The target is a PpiC domain-containing protein from Embleya, possibly just one domain of it: MIDNSVTALGPGAPGGDDPGATMSDALEYHVLHIAVETESEGRAILDELARDPGRFGELARKRSKDPLSAAKGGDLGWGQEDDYADAFAEALVALRPGRVSDLVPAQYGFHIIKLVDTRPARHVDED

The starting binder is a nanobody (VHH): EVQLVESGGRLVRTGGSLRLSCAASGRTLSNFSMGWFRQAPGKEREVVAAISGNGRETWHADFVKGRFTISRDNAKNTVYLQMNSLKPEDTAVYYCAAWSVLGDDGFTFYWGQGTQVTVSS

The predicted pose of the binder on its target:
């Protein structure tokens, strides 16, 4: 699903509560990650980050198995919740900006996720 | 069954140009990152260039910057490597890869069989 949020288009609710998540609830996330094959490698990286949180980009470049984002210090750019697999998205939305997740399982390995920032999804009539 | 098939590798002279292609079959890979790796005899495989699923994010290794350009055509499920100003040091087997780290496919990697590029003096 390319875009599941949006905009002032929603017809006025018939009084009372609208279905929850409206346009104001949609966020974009600036996400970094480190992908690793084993839990032990992931734990080692988390231990290093606990000692020096500023090393996320360096560790992504040296250790991550995602070649494109690794080359960019783990940077995945801006995305929305539904751009990610369920376990990844669940961990991501629980973070506050600046924070790093615990290990997040994937089909063939693990992620360590850092949320850099959030912003409102674009609030327009079209998309 | 996902298959990546590289083509276009051959012998070229120093300073020449070559375009590699990698066609994917078995499924659509438009949500996968794709890239080119190379391995010269006696050396470890190294990433040359990578491109995101939608084609908007690219990366090129410093040793090929300004000379090689990665691109993709999702309608053809194909990734390309345009190689210009080739040097003998570029001689290697070039491998196509596709990987996903974000969607429901999880942390999945596919590799092609490789295509030989040889650059003569």
């Amino acid at each position: 699903m390319i875009d599941n949020s949006v905009t002032a288009l929603g017809p006025g609710a018939p009084g009372g509560d609208d279905p929850g998540a409206t346009m104001s609830d949609a966020l974009e996330y600036h996400v970094l990650h480190i992908a690793v094959e084993t839990e032990s490698e992931g734990r080692a990286i988390l231990d290093e980050l606990a000692r020096d949180p500023g090393r996320f980009g360096e560790l992504a470049r040296k250790r991550s198995k995602d070649p494109l984002s690794a080359a960019k210090g783990g940077d995945l750019g801006w995305g929305q919740e539904d751009d990610y697999a369920d376990a990844f998205a669940e961990a991501l939305v629980a973070l506050r900006p600046g924070r790093v997740s615990d290990l997040v399982p994937a089909q063939y390995g693990f992620h360590i996720i850092k949320l850099v920032d959030t912003r409102p999804a674009r609030h327009v009539d079209e998309d | 069954e996902v298959q990546l098939v590289e083509s276009g590798g051959r012998l070229v002279r120093t300073g020449g140009s070559l375009r590699l292609s990698c066609a994917a079959s078995g499924r659509t890979l438009s949500n996968f990152s794709m890239g080119w790796f190379r391995q010269a005899p006696g050396k470890e495989r190294e990433v040359v260039a990578a491109i995101s699923g939608n084609g908007r994010e690219t990366w090129h290794a410093d040793f090929v910057k300004g000379r090689f350009t990665i691109s993709r055509d999702n309608a053809k499920n194909t990734v390309y490597l345009q190689m210009n100003s080739l040097k003998p040091e570029d001689t290697a087997v070039y491998y196509c890869a596709a990987w996903s780290v974000l969607g429901d496919d999880g942390f999945t990697f596919y590799w092609g069989q490789g295509t030989q590029v040889t650059v003569s003096s």

The site includes a helical patch (target P67, L68, A71 and K72), a hydrophobic group (L76, Y84 and F88), and a loop from A106 to G109. The binder's framework and CDR2 meet the helical patch, while CDR3 reaches all of these regions. Numbering runs sequentially along each chain and follows no antibody scheme.

All structures and binding outcomes here are computational estimates, and none has been measured. Each candidate is built on and compared with the baseline, meaning the best design so far.

## Candidate 1: positions 57 and 108

Changing E to D at position 57 and T to R at position 108 is computed to be neutral, so the baseline stays. The shorter acid keeps the salt bridge to target K72. Binder R108 packs against and hydrogen-bonds to target Y108, which threonine only grazes, yet the pair brings no net gain.

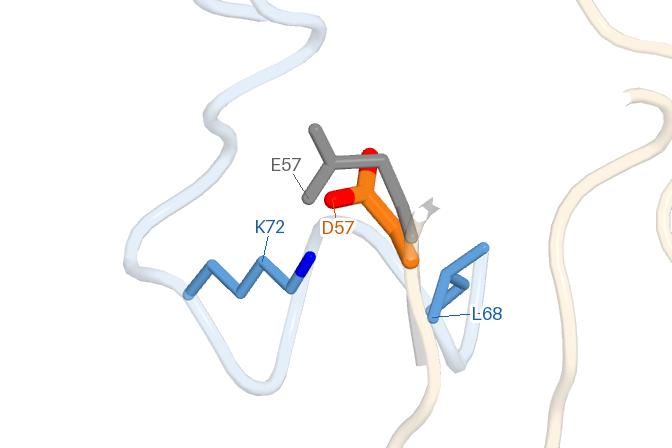
E to D at position 57 beside target L68 and K72, with the old side chain gray, the new one orange and target residues blue. The close-ups each come from a single predicted structure, whose polar contacts are dashed; the text follows the consensus of the predictions, so the two can differ.

## Candidate 2: positions 59 and 107

W to M at position 59, together with F to L at position 107, is computed to be strongly favorable. In CDR2, M59 keeps the contact with target A71 and adds L68. In CDR3, L107 retains target A35, Y108 and G109 and adds A106, F110 and H111 as the pose shifts. Smaller aliphatic side chains may settle closer than the rings can. Both substitutions enter the baseline.

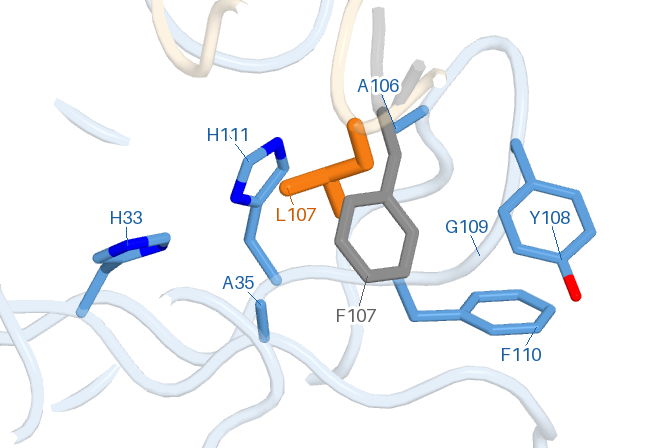
F to L at position 107, with target A35, A106 and Y108 through H111.

## Candidate 3: positions 107 and 108

This candidate combines L to F at position 107 with T to Y at position 108, and is computed to be unfavorable. The new tyrosine rests against target Y108, but the pose moves and binder F107 leaves that loop, touching target A35, K65 and D66. This suggests leucine fits better, although the effects cannot be separated. Neither substitution is kept.

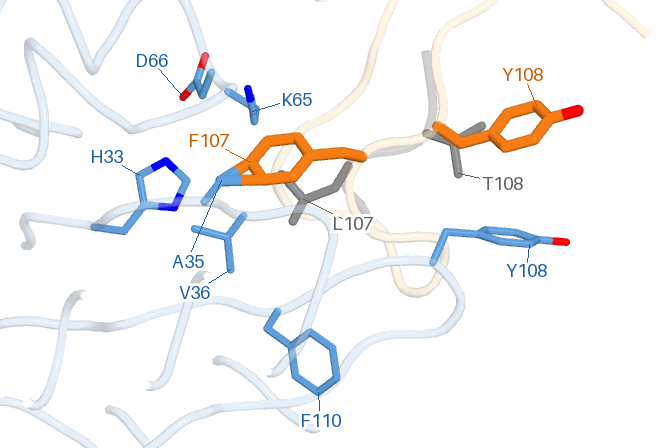
L to F at position 107 and T to Y at position 108, near target A35, K65, D66 and Y108.

## Candidate 4: positions 58 and 99

With T to I at position 58 and W to S at position 99, predicted binding is essentially unchanged, and the baseline stands. Binder position 58 loses a marginal contact with target L68. Serine still hydrogen-bonds to target D66 and packs there instead of on P67.

In the shifted pose, binder E44 gains a salt bridge to target K62, while binder L102 loses its backbone bond to target A85. Such trades may cancel out.

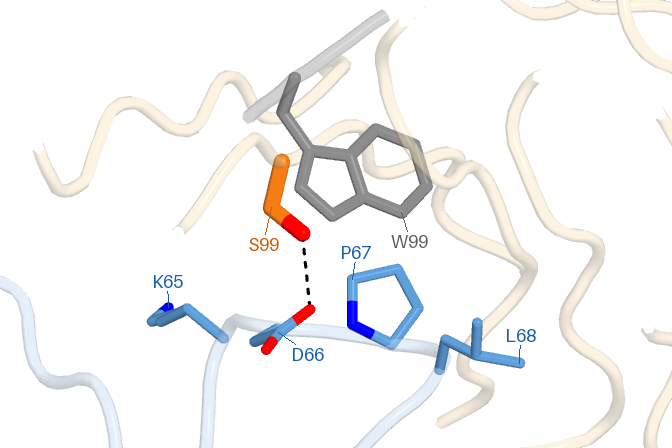
W to S at position 99, with target K65 through L68.

## Candidate 5: positions 52 and 102

S to Y at position 52 plus L to I at position 102 is computed to be strongly unfavorable and is dropped. In the baseline, binder S52 skims target L68, and binder L102 lies against target Y84 with a backbone bond to A85. The candidate cannot be placed reliably, so there are no new contacts to read. Crowding by tyrosine or poorly fitting branching in isoleucine are only possibilities.

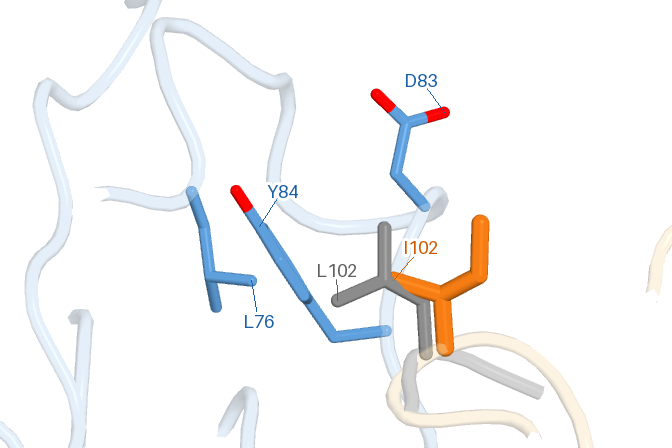
L to I at position 102, with target L76, D83 and Y84.

## Candidate 6: position 51

On its own, I to M at position 51 is computed to be unfavorable, so isoleucine stays. Either CDR2 residue only brushes target L68. The pose shifts and binder F109 gains contact with target P67, which does not explain the decline.

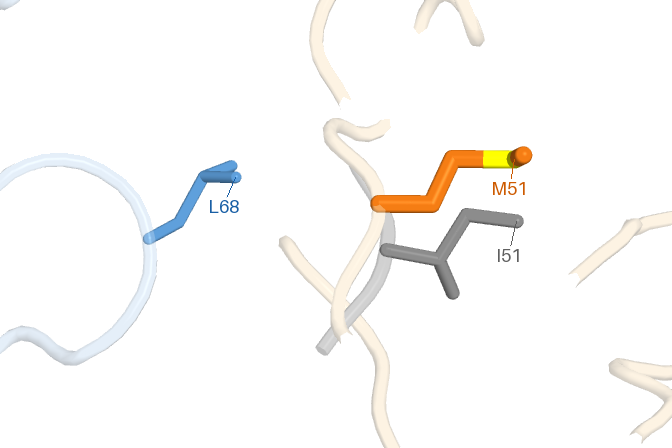
I to M at position 51, near target L68.

## Candidate 7: positions 105 and 108

Pairing D to E at position 105 with T to R at position 108 is computed to be favorable, and both are carried forward. The old residues hardly engage the target loop. Now binder E105 forms a backbone hydrogen bond with target Y108, and the arginine packs against that tyrosine.

As the pose adjusts, binder D104 gains a backbone bond to target Q107, while binder L107 exchanges target A106, F110 and H111 for V36. Better main-chain pairing plausibly explains the gain, though neither substitution can claim it alone.

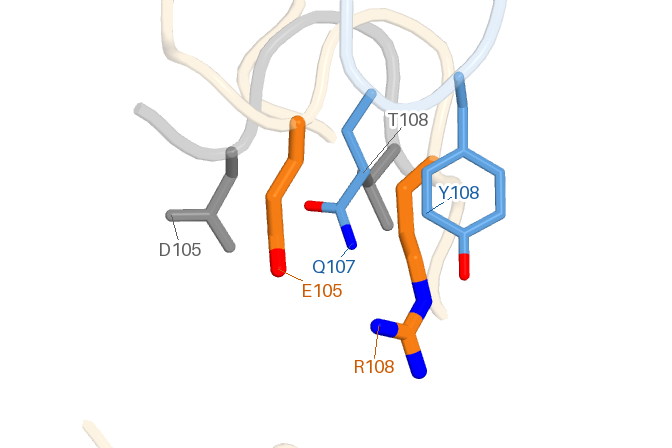
D to E at position 105 and T to R at position 108, with target Q107 and Y108.

## Candidate 8: position 101

Substituting V to T at position 101 is computed to be unfavorable. Both CDR3 residues sit against target H33 and D66, and threonine adds a hydrogen bond to D66. That bond may not repay the cost of stripping water from the hydroxyl. Valine remains.

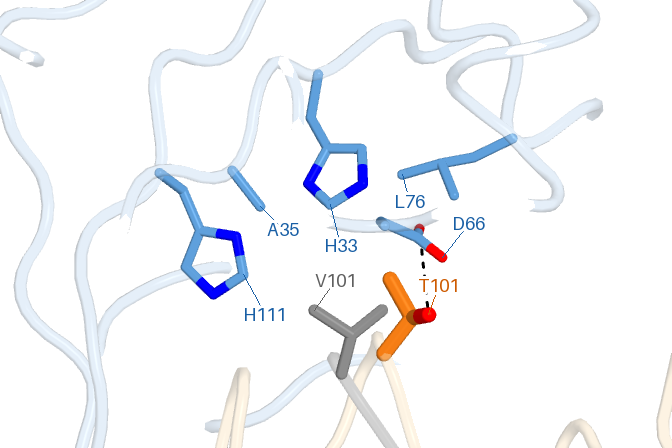
V to T at position 101, among target H33, D66 and H111.

## Candidate 9: position 57

E to D at position 57, this time alone, is computed to be neutral and is not adopted. Aspartate gives up packing against target K72 but preserves the salt bridge and the L68 contact. With the charge retained, length seems to matter little.

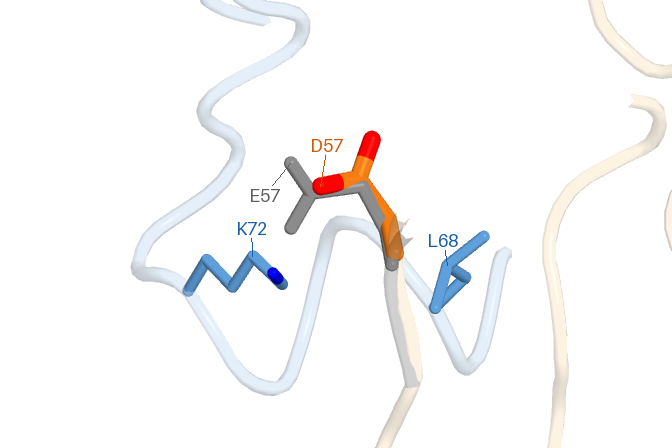
E to D at position 57, with target L68 and K72.

## Candidate 10: position 102

Going from L to W at position 102 is computed to be unfavorable, and leucine is retained. Tryptophan keeps target L76 and Y84 and the backbone bond to A85, but loses F88. The broad, rigid ring probably fits this hydrophobic group less well.

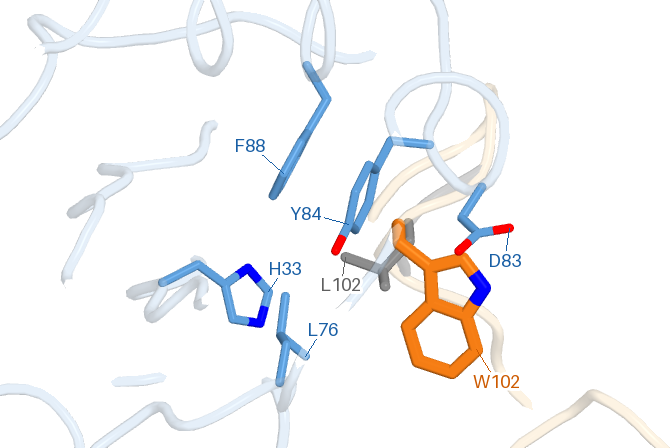
L to W at position 102, with target L76, Y84 and F88.

## Candidate 11: position 105

The substitution E to S at position 105 is computed to be unfavorable, leaving glutamate in place. The backbone bond to target Y108 survives, so the contacts offer no explanation. Side-chain length or charge may influence CDR3 indirectly.

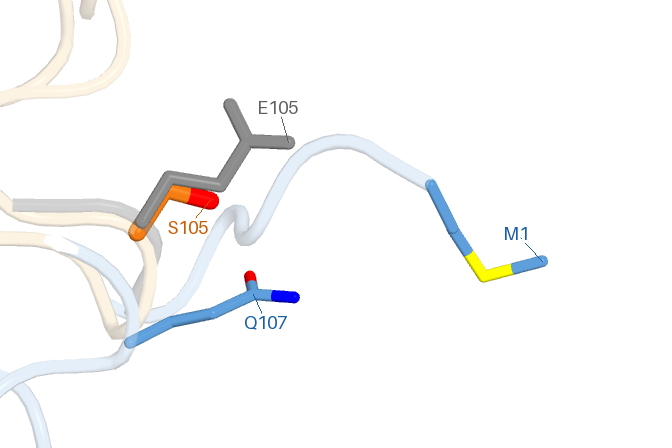
E to S at position 105, with target M1 and Q107.

## Candidate 12: position 100

In CDR3, S to N at position 100 is computed to be favorable and joins the baseline. Neither residue touches the target consistently. Asparagine might support the loop's bound shape, but the contacts do not establish a cause.

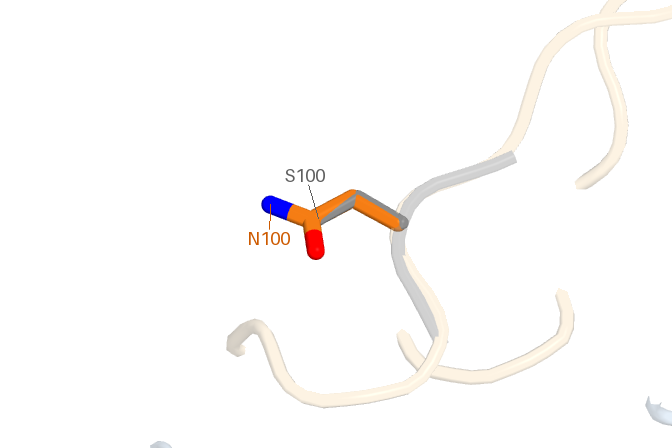
S to N at position 100, with no target residue near enough to draw.

## Candidate 13: positions 104 and 109

Together, D to S at position 104 and F to D at position 109 are computed to be strongly unfavorable, and both are discarded. Serine maintains the backbone bond to target Q107, whereas binder position 109 loses its packing against target P67. Replacing a ring with a charge beside proline is the likelier cause, though it is not tested separately.

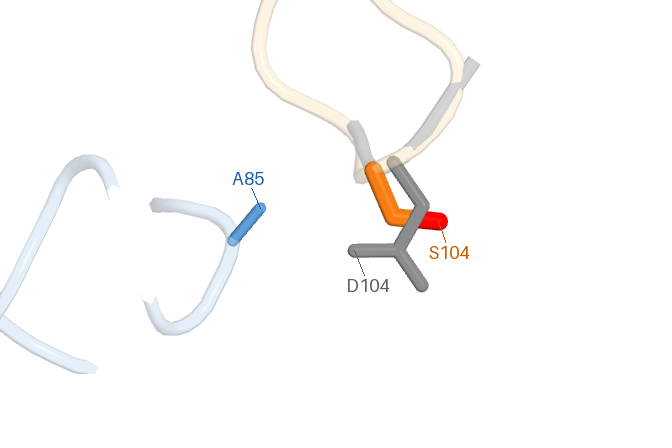
D to S at position 104 near target A85, with the old binder superimposed on the new pose.

## Candidate 14: position 51

Trimming I to V at position 51 is computed to be neutral, so the baseline holds. Contact with target L68 stays marginal. Since valine is tolerated and methionine fares worse, a beta-branched residue may help support CDR2.

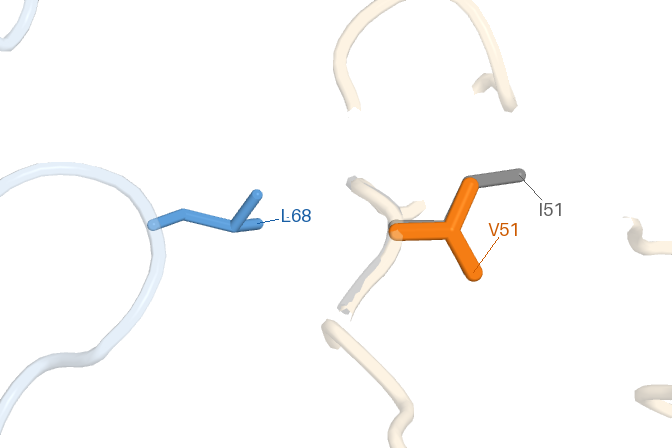
I to V at position 51, near target L68.

## Candidate 15: positions 31 and 59

N to G at position 31 with M to W at position 59 is computed to be unfavorable, and neither is kept. Position 31, in CDR1, has no persistent target contact either way. Tryptophan keeps target A71 but loses L68, consistent with candidate 2, although added flexibility from glycine could also contribute.

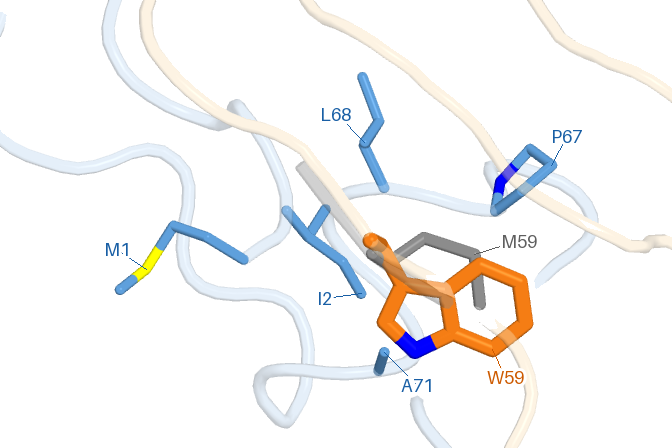
M to W at position 59, with target P67, L68 and A71.

## The resulting design and its lessons

Candidate 12 is the best overall: EVQLVESGGRLVRTGGSLRLSCAASGRTLSNFSMGWFRQAPGKEREVVAAISGNGRETMHADFVKGRFTISRDNAKNTVYLQMNSLKPEDTAVYYCAAWNVLGDEGLRFYWGQGTQVTVSS

It carries W to M at position 59, S to N at position 100, D to E at position 105, F to L at position 107 and T to R at position 108. The combination is computed to be strongly favorable relative to the start, with a confidently modelled interface.

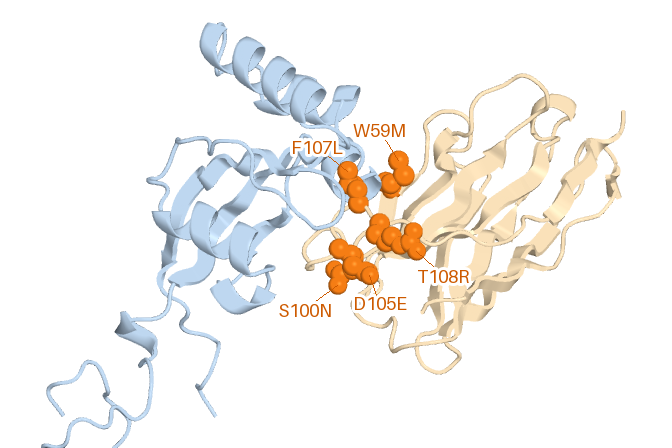
The final complex, with the target pale blue, the binder pale orange and substituted side chains as orange spheres.

The predictions favor nonpolar coverage of the target's helical patch. Binder F37, V47, W99 and F109 surround target P67, while binder A50 and M59 cover target L68. Either acid at binder position 57 can pair with target K72.

In CDR3, they favor modest aliphatic side chains: V101 against target H33 and D66, L102 against target L76, Y84 and F88, and L107 against target A35 and its neighbors. Binder D104, E105 and L107 bond through their backbones to the target's Q107–Y108 stretch, with binder R108 packing alongside. Glutamate at 105 and asparagine at 100 are each preferred to serine, for reasons the contacts leave open.

The predictions argue against methionine at binder position 51, threonine at 101 and tryptophan at 102. Paired substitutions also caution against restoring the aromatics at 59 and 107, combining Y52 with I102, or combining S104 with D109.